# Fitting a minibinder to a Rap1a/Tai family immunity protein

The surface covered by the binder is formed by helices and neighboring loops of a Rap1a/Tai family immunity protein from Rhodobacterales. It mixes methionines, leucines and other nonpolar residues with polar ones. All structures and binding effects here are computer predictions, with no measurements behind them.

Target sequence: MKHLVLATILTSSAGVVSAQSLDGNALWEVCSSTVRSDEAFCSGYVFGVNDGGMYTALAAQQNVEGSSLQETMRAVTDVLGYCTPNTVNSVQMVDVFVAYLKENPELRHIPAQILFTNALTEAFPCE

Starting minibinder, 63 residues: MSWFLLTLFAIYARKQGGNRKTAKRAFKEVKKALGEDDDDDDDEEFEEALKSMSPETRKAVLS

Co-folded model of the target and the binder:
Amino acid sequence: MKHLVLATILTSSAGVVSAQSLDGNALWEVCSSTVRSDEAFCSGYVFGVNDGGMYTALAAQQNVEGSSLQETMRAVTDVLGYCTPNTVNSVQMVDVFVAYLKENPELRHIPAQILFTNALTEAFPCE
Amino acid sequence: MSWFLLTLFAIYARKQGGNRKTAKRAFKEVKKALGEDDDDDDDEEFEEALKSMSPETRKAVLS
């Protein structure tokens, strides 16, 4: 057991409530709501997780030399776990996520970003 | 122009050696890979992409 690093990681214990991980129950509630602010939160969550994941994967490739465009895009999709066709827009991604939450109530206790990735992987698997 | 295209362009163009000619070619390659049509606006879109970058990123892409 490596005991040395625990105190360093806890520097974020002053974290804000907004840094909490939301689960599928929370996202199901806001994504199935007809209240306009809930609809905006649902869409914004999906956009943020997707864009953040893609940017992080692309940025990790910044110092990798000699990569072709195809190799770079493959490395990104290997990190994401899903491969959306270029014609899939963000609205469709929201619909896929919401359908997954609807069809899988037994999984809603899992963090929402994991459920989003699993939903997209199931709908748009990489070959 | 999407942020994904812009980010992919910046990273890929930097890998291509960092001059204007290769950056423009990289921009066209990225557009094609993402399913966007080649058209007469490519030069204007390339310049717009460069303006959307930070000065540091633009320098890395062009030099």
């Amino acid at each position: 057991m490596k005991h040395l690093v625990l105190a360093t990681i806890l520097t974020s214990s002053a974290g804000v409530v907004s840094a909490q991980s939301l689960d599928g129950n929370a996202l199901w509630e806001v994504c199935s709501s007809t209240v306009r602010s809930d609809e905006a939160f649902c869409s914004g969550y999906v956009f943020g997780v997707n864009d953040g994941g893609m940017y992080t994967a692309l940025a990790a490739q910044q110092n990798v030399e000699g990569s072709s465009l195809q190799e770079t895009m493959r490395a990104v999709t290997d990190v994401l776990g899903y491969c959306t066709p270029n014609t899939v827009n963000s609205v469709q991604m929201v619909d896929v996520f919401v359908a997954y939450l609807k069809e899988n109530p037994e999984l809603r206790h899992i963090p929402a970003q994991i459920l989003f990735t699993n939903a997209l992987t199931e709908a748009f698997p990489c070959e | 122009m999407s942020w994904f295209l812009l980010t992919l362009f910046a990273i890929y163009a930097r890998k291509q050696g960092g001059n204007r000619k290769t950056a423009k070619r990289a921009f066209k390659e990225v557009k094609k890979a993402l399913g966007e049509d080649d058209d007469d606006d490519d030069d204007e879109e390339f310049e717009e992409a460069l303006k959307s970058m930070s000065p540091e990123t633009r320098k890395a892409v062009l030099s």

Every edit is made in the binder. Each design is built on the reference, the best design so far, and compared with it.

## The middle of helix 1, and helix 4

Q: The starting design has no reliable pose, so its contacts are unknown. What does Ile11→Val do in helix 1?

A: The design ranks far higher and becomes the reference. A pose emerges with Val11 nestled against target Ala57, Leu58, Gln61, Thr72 and Val76. Valine is one carbon smaller than isoleucine, which suggests a tight, mostly nonpolar site.

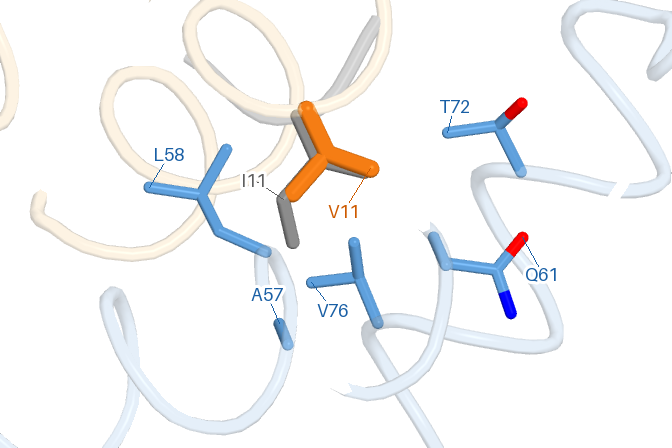
Ile11→Val by target Ala57, Leu58, Gln61, Thr72 and Val76, with the old binder overlaid on the new pose (old side chain gray, new orange, target blue). Only one of the repeated predictions is pictured each time, with dashes for its possible hydrogen bonds; some don't hold up in repeat predictions, and the text doesn't count them.

Q: Thr57 in helix 4 rests on target Met54 and Leu58. How does Thr57→Ile fare?

A: It is predicted to be tolerated, with little change in rank, and is not kept. Isoleucine also reaches target Tyr55, but the wider contact brings no evident benefit here.

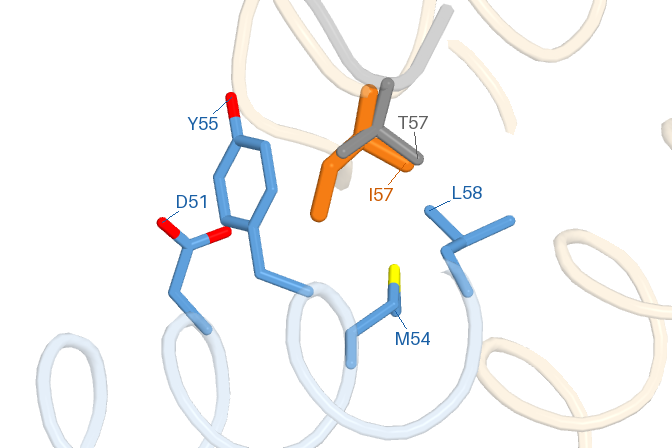
Thr57→Ile beside target Met54, Tyr55 and Leu58.

## The N-terminal end of helix 1

Q: Binder Ser2 makes a backbone-to-backbone hydrogen bond with target Asn86, Phe4 lies on target Met73, Val76 and Cys83, and binder Met53 grazes target Met54. What follows from Ser2→Ala/Phe4→Trp/Met53→Ile?

A: The design ranks far lower and is discarded. It has no dependable pose. Tryptophan may be too bulky at position 4, though the edits cannot be separated.

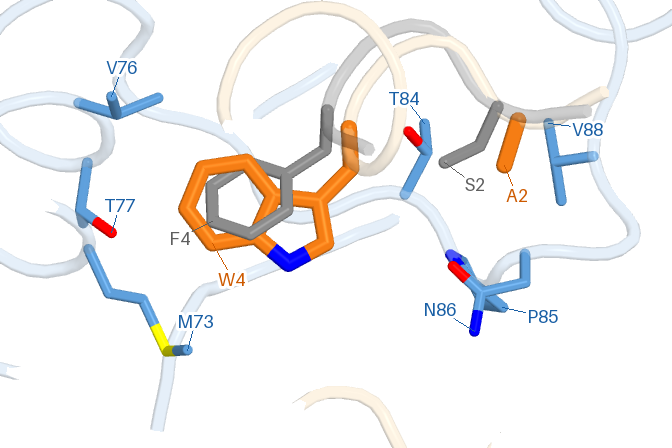
Phe4→Trp and Ser2→Ala overlaid on the earlier pose, near target Met73, Val76 and Asn86.

Q: What about Phe4→Leu alone, replacing the ring that meets target Met73, Val76 and Cys83?

A: The rank hardly moves, and the reference stands. Leu4 keeps only target Cys83, while binder Trp3 gains a hydrogen bond to target Ser90. An aromatic ring seems unnecessary here.

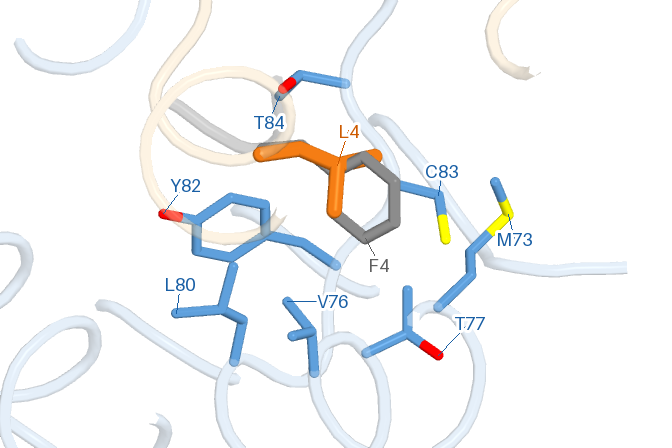
Phe4→Leu near target Met73, Val76 and Cys83.

Q: Binder Trp3 touches target Phe47, Asn50, Asp51, Met54 and Met93 and hydrogen-bonds to the Asn50 backbone. Binder Phe4 sits as before, and loop residue Ser54 skims target Asp51. What does Trp3→Phe/Phe4→Leu/Ser54→Pro do?

A: It is predicted to stabilize the complex, and all three edits enter the reference. Phe3 lies on target Asn50 and Met54, Leu4 on Cys83, and Pro54 on Met54, Tyr55 and Leu58. Binder Arg14 gains a hydrogen bond to the target's Leu58 backbone. Proline plausibly suits that nonpolar patch, but the credit belongs to the combination.

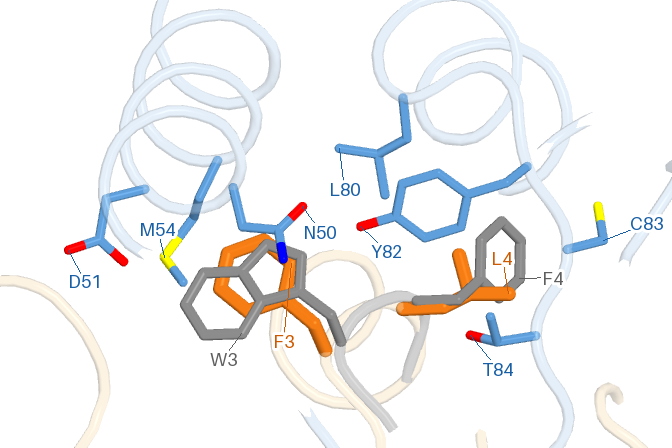
Trp3→Phe and Phe4→Leu near target Asn50, Met54 and Cys83.

## The C-terminal end of helix 1

Q: Binder Tyr12 covers target Leu69 and Thr72, Arg14 leans on and hydrogen-bonds to target Leu58, and Val30 in helix 2 brushes target Leu69. How does Tyr12→Ile/Arg14→Leu/Val30→Ile compare?

A: It is predicted to be severely damaging and is dropped. No convincing pose remains. Losing both the tyrosine's broad ring and the arginine's polar tip may be responsible, but neither is isolated.

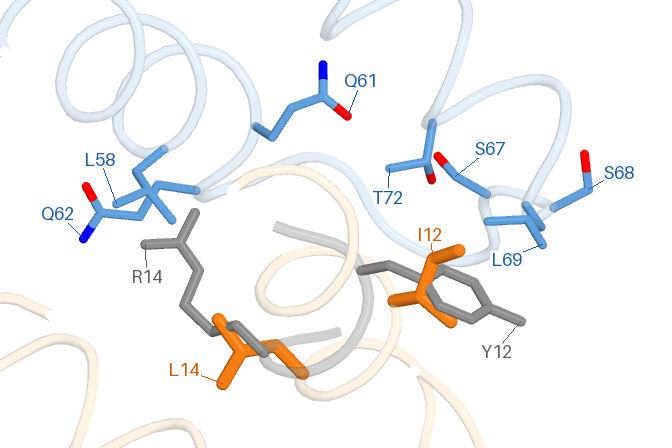
Tyr12→Ile and Arg14→Leu overlaid on the earlier pose, near target Leu58, Leu69 and Thr72.

Q: What happens when Arg14→Val alone replaces that partner of target Leu58?

A: The design ranks lower, so Arg14 stays. Valine still touches target Leu58 but cannot bond to its backbone, and binder Lys15 trades its hydrogen bond to target Thr72 for one to the Val64 backbone. A long, polar side chain probably suits this edge better than a short, branched one.

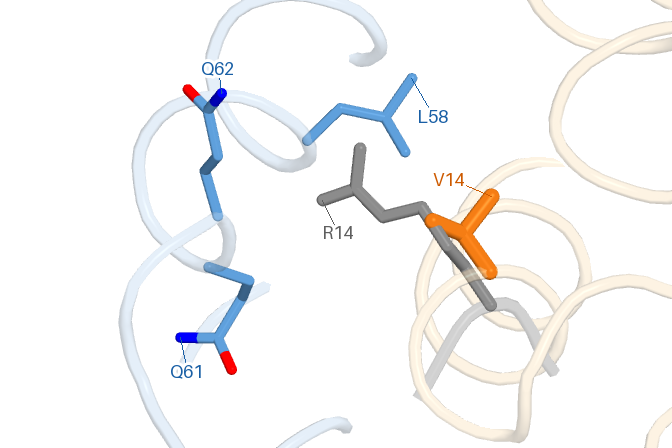
Arg14→Val beside target Leu58, Gln61 and Gln62.

## Helix 1 and its flanks

Q: In the reference, binder Leu5 only grazes target Asn86, and binder Thr57 only grazes target Leu58. What comes of Leu5→Tyr/Thr57→Ile?

A: The pair is predicted to be advantageous and is carried forward. Tyr5 spans target Met73 and Asn86, while Ile57 covers Met54, Tyr55 and Leu58. Binder Phe3 now reaches target Leu80, and Leu4 reaches Met73 and Thr77. Broader packing likely explains the gain, which comes even though binder Arg14 loses its hydrogen bond. Ile57 alone did little earlier, hinting at a role for Tyr5, but that was in a different reference.

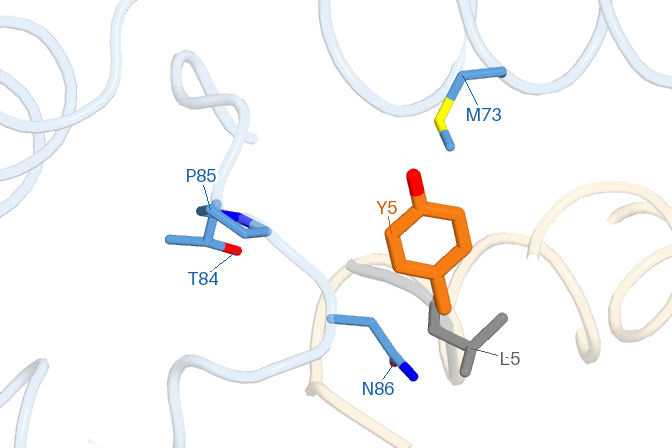
Leu5→Tyr near target Met73, Pro85 and Asn86.

Q: Binder Ser2 bonds through its backbone to target Asn86, and Val11 sits among target Ala57, Leu58, Gln61, Thr72 and Val76. What is the effect of Ser2→Gln/Val11→Trp?

A: It is predicted to destabilize the complex greatly and is set aside. The pose becomes uncertain. A site that favors valine over isoleucine is unlikely to fit tryptophan, although Gln2 may contribute.

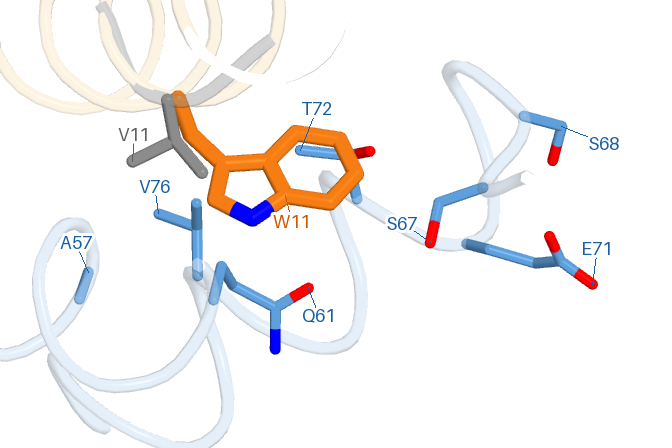
Val11→Trp overlaid on the earlier pose, among target Ala57, Gln61, Thr72 and Val76.

## The edges around target Asn86, Gln61 and Leu58

Q: Leu34 in helix 2 rests against target Asn86. How does Leu34→Met fare?

A: The design ranks about level with the reference, which is retained. Methionine keeps the contact, so a similarly sized nonpolar residue appears to serve equally well.

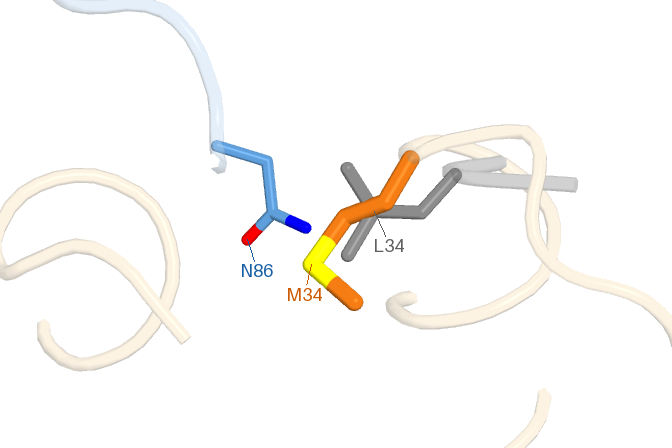
Leu34→Met beside target Asn86.

Q: Binder Lys15 hydrogen-bonds to target Gln61 and Ser67 and lies along Val64. Binder Leu34 meets target Asn86, and Ile57 covers target Met54, Tyr55 and Leu58. What does Lys15→Gln/Leu34→Ser/Ile57→Arg do?

A: The design ranks far lower and is not kept. No pose can be trusted. Shortening the lysine, shrinking the leucine and putting a charge on a nonpolar patch could each play a part.

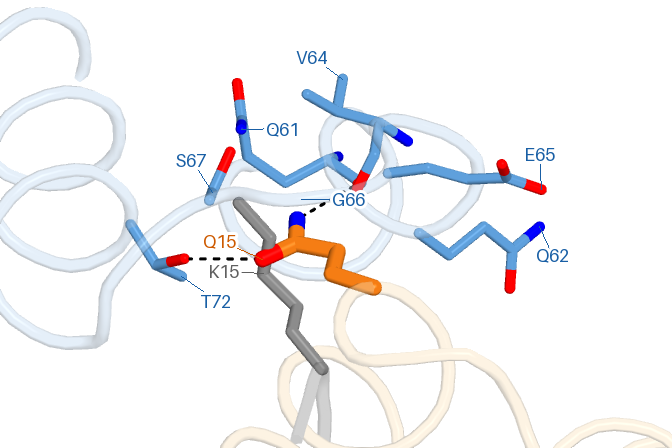
Lys15→Gln near target Gln61, Val64 and Ser67.

Q: What about Lys15→Leu/Leu34→Asp, replacing the same partners of target Gln61, Ser67, Val64 and Asn86?

A: A large destabilization is predicted, and the reference is unchanged. The binder shifts: Leu15 lands on target Leu58, Asp34 scarcely reaches Asn86, and Phe3 leaves Met54 and Leu80 for Val46 and Phe47. The lysine's hydrogen bonds may help position the helix, though Asp34 could share the blame.

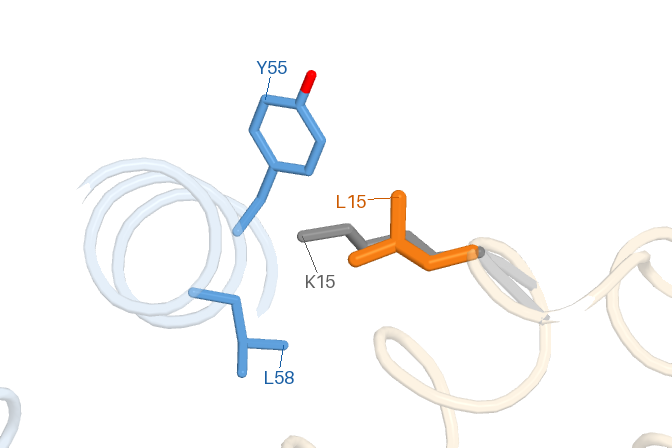
Lys15→Leu near target Tyr55 and Leu58, with the old binder overlaid on the new pose.

Q: Binder Ile57 lies over target Met54, Tyr55 and Leu58. How does Ile57→Glu alone compare?

A: It is predicted to be highly damaging, so isoleucine stays. The design has no reliable pose. Since uncharged threonine was acceptable here, the likely cost is burying a charge against nonpolar side chains.

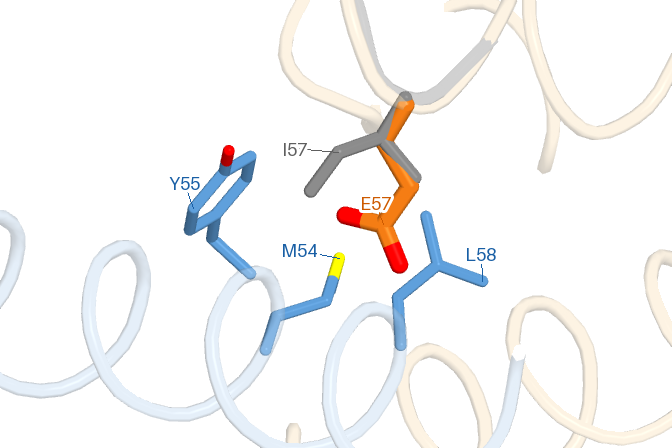
Ile57→Glu overlaid on the earlier pose, by target Met54, Tyr55 and Leu58.

Q: Binder Tyr5 spans target Met73 and Asn86, Glu29 in helix 2 skims target Leu69, and loop residue Glu36 hydrogen-bonds to target Asn86. What follows from Tyr5→Ile/Glu29→Arg/Glu36→Ala?

A: The design ranks lower and is passed over. Ile5 keeps target Asn86 but loses Met73, as does binder Leu4. Arg29 and Ala36 make only glancing contact. Thinner coverage of target Met73 is one plausible cause.

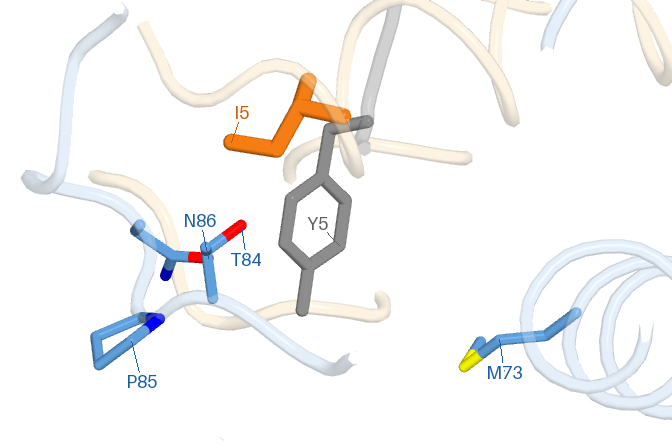
Tyr5→Ile near target Met73 and Asn86.

Q: Binder Lys15 engages target Gln61, Ser67 and Val64. What does Lys15→Trp do by itself?

A: The rank falls far lower, and lysine is retained. Trp15 lies against target Tyr55 instead, and binder Val11 loses target Gln61. The rigid ring apparently cannot replace a flexible hydrogen-bond donor at this polar edge.

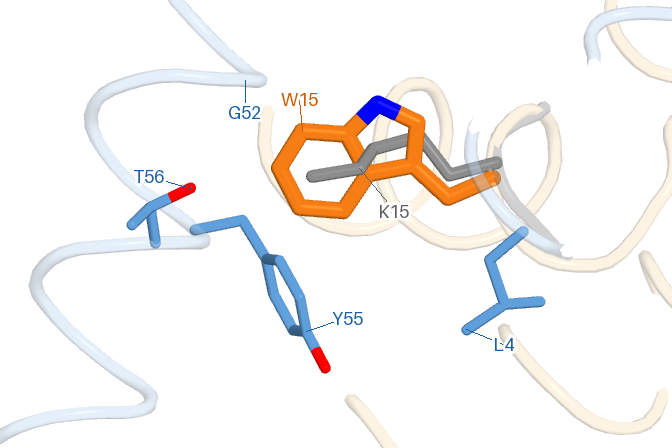
Lys15→Trp near target Gly52, Tyr55 and Thr56, with the old binder overlaid on the new pose.

Q: Binder Glu36 hydrogen-bonds to target Asn86. What is the effect of Glu36→Asp?

A: It is predicted to be tolerated, ranking about the same, and is not adopted. The shorter side chain makes no lasting target contact, suggesting that this hydrogen bond adds little.

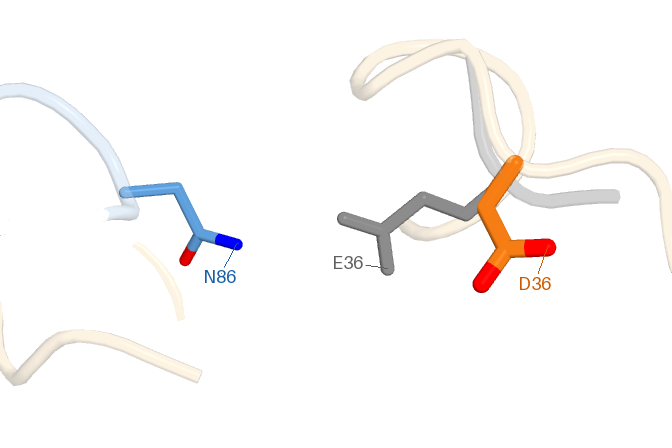
Glu36→Asp near target Asn86.

## The helix 1 face and the periphery

Q: Binder Phe3 touches target Asn50, Met54 and Leu80, while Val11 meets target Ala57, Leu58, Gln61, Thr72 and Val76. How does Phe3→Met/Val11→Thr fare?

A: The pair is predicted to destabilize the complex sharply and is discarded. Met3 keeps target Asn50 but swaps Met54 and Leu80 for Met93. Thr11 loses target Ala57 and Leu58, and binder Leu4 and Tyr5 leave target Met73. Threonine resembles valine in shape, so its hydroxyl may be the difficulty, but losing the Phe3 ring could matter too.

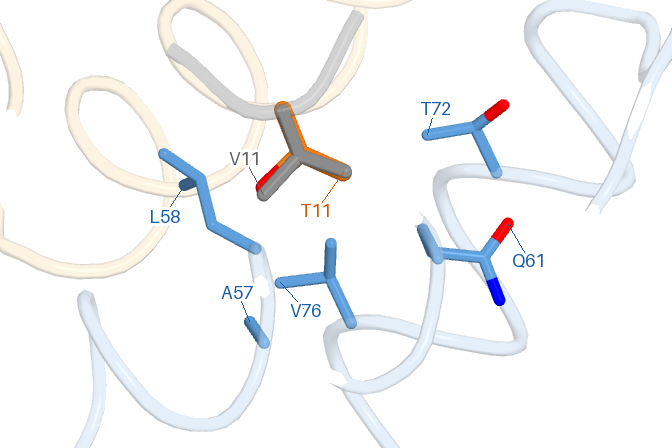
Val11→Thr among target Ala57, Leu58, Gln61, Thr72 and Val76.

Q: Binder Met1 brushes target Asn86, Leu34 rests on it, and Ala60 in helix 4 brushes target Leu58. What comes of Met1→Phe/Leu34→Lys/Ala60→Leu?

A: The design ranks lower, leaving the reference in place. Phe1 and Leu60 find no steady target contact, Lys34 still meets Asn86, and binder Glu36 loses its hydrogen bond. That bond seemed dispensable, so the contacts do not explain the drop.

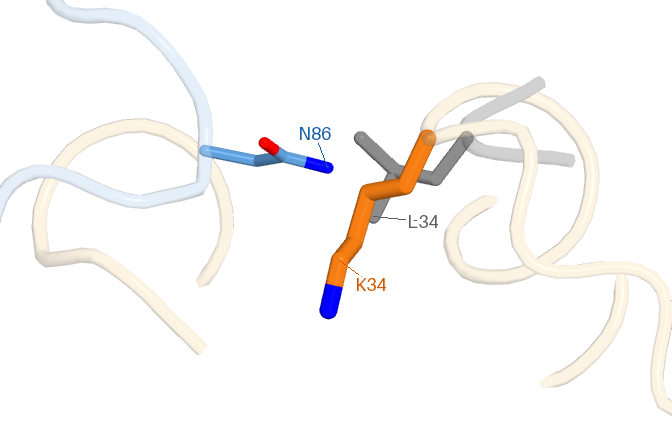
Leu34→Lys beside target Asn86.

## The assembled interface

The best design overall carries Trp3→Phe/Phe4→Leu/Leu5→Tyr/Ile11→Val/Ser54→Pro/Thr57→Ile. It ranks far higher than the start and has a confidently predicted interface.

Final sequence: MSFLYLTLFAVYARKQGGNRKTAKRAFKEVKKALGEDDDDDDDEEFEEALKSMPPEIRKAVLS

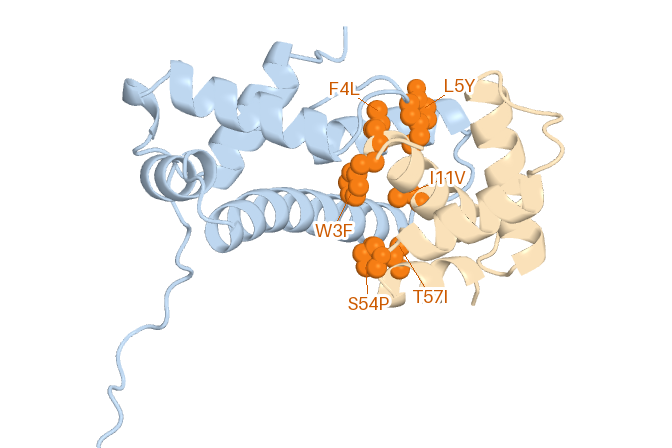
The whole final complex, with the target pale blue, the binder pale orange and side chains that differ from the start as orange spheres.

## What this target wants from a binder

The predictions favor a helix with a largely nonpolar face. At its center, binder position 11 needs a small hydrophobic side chain, with valine the best of those tried against target Ala57, Leu58, Gln61, Thr72 and Val76. Binder Phe3, Leu4 and Tyr5 extend the packing across target Met54, Leu80, Cys83 and Met73, and position 4 accepts phenylalanine or leucine. Binder Leu6, Thr7, Leu8 and Tyr12 complete the face, though none is tested alone.

At the helix's end, the predictions favor long, basic side chains: Lys15 to hydrogen-bond with target Gln61 and Ser67, and Arg14 beside target Leu58. Binder position 57 should stay uncharged over target Met54, Tyr55 and Leu58. Near target Asn86 there is more freedom, with leucine or methionine at binder position 34 and either acidic residue at 36.

The clearest things to avoid are isoleucine at 11, valine at 14, tryptophan at 15 and glutamate at 57. Tryptophan at 4 or 11, threonine at 11 and polar residues at 34 also appear in lower-ranking designs, but only alongside other edits.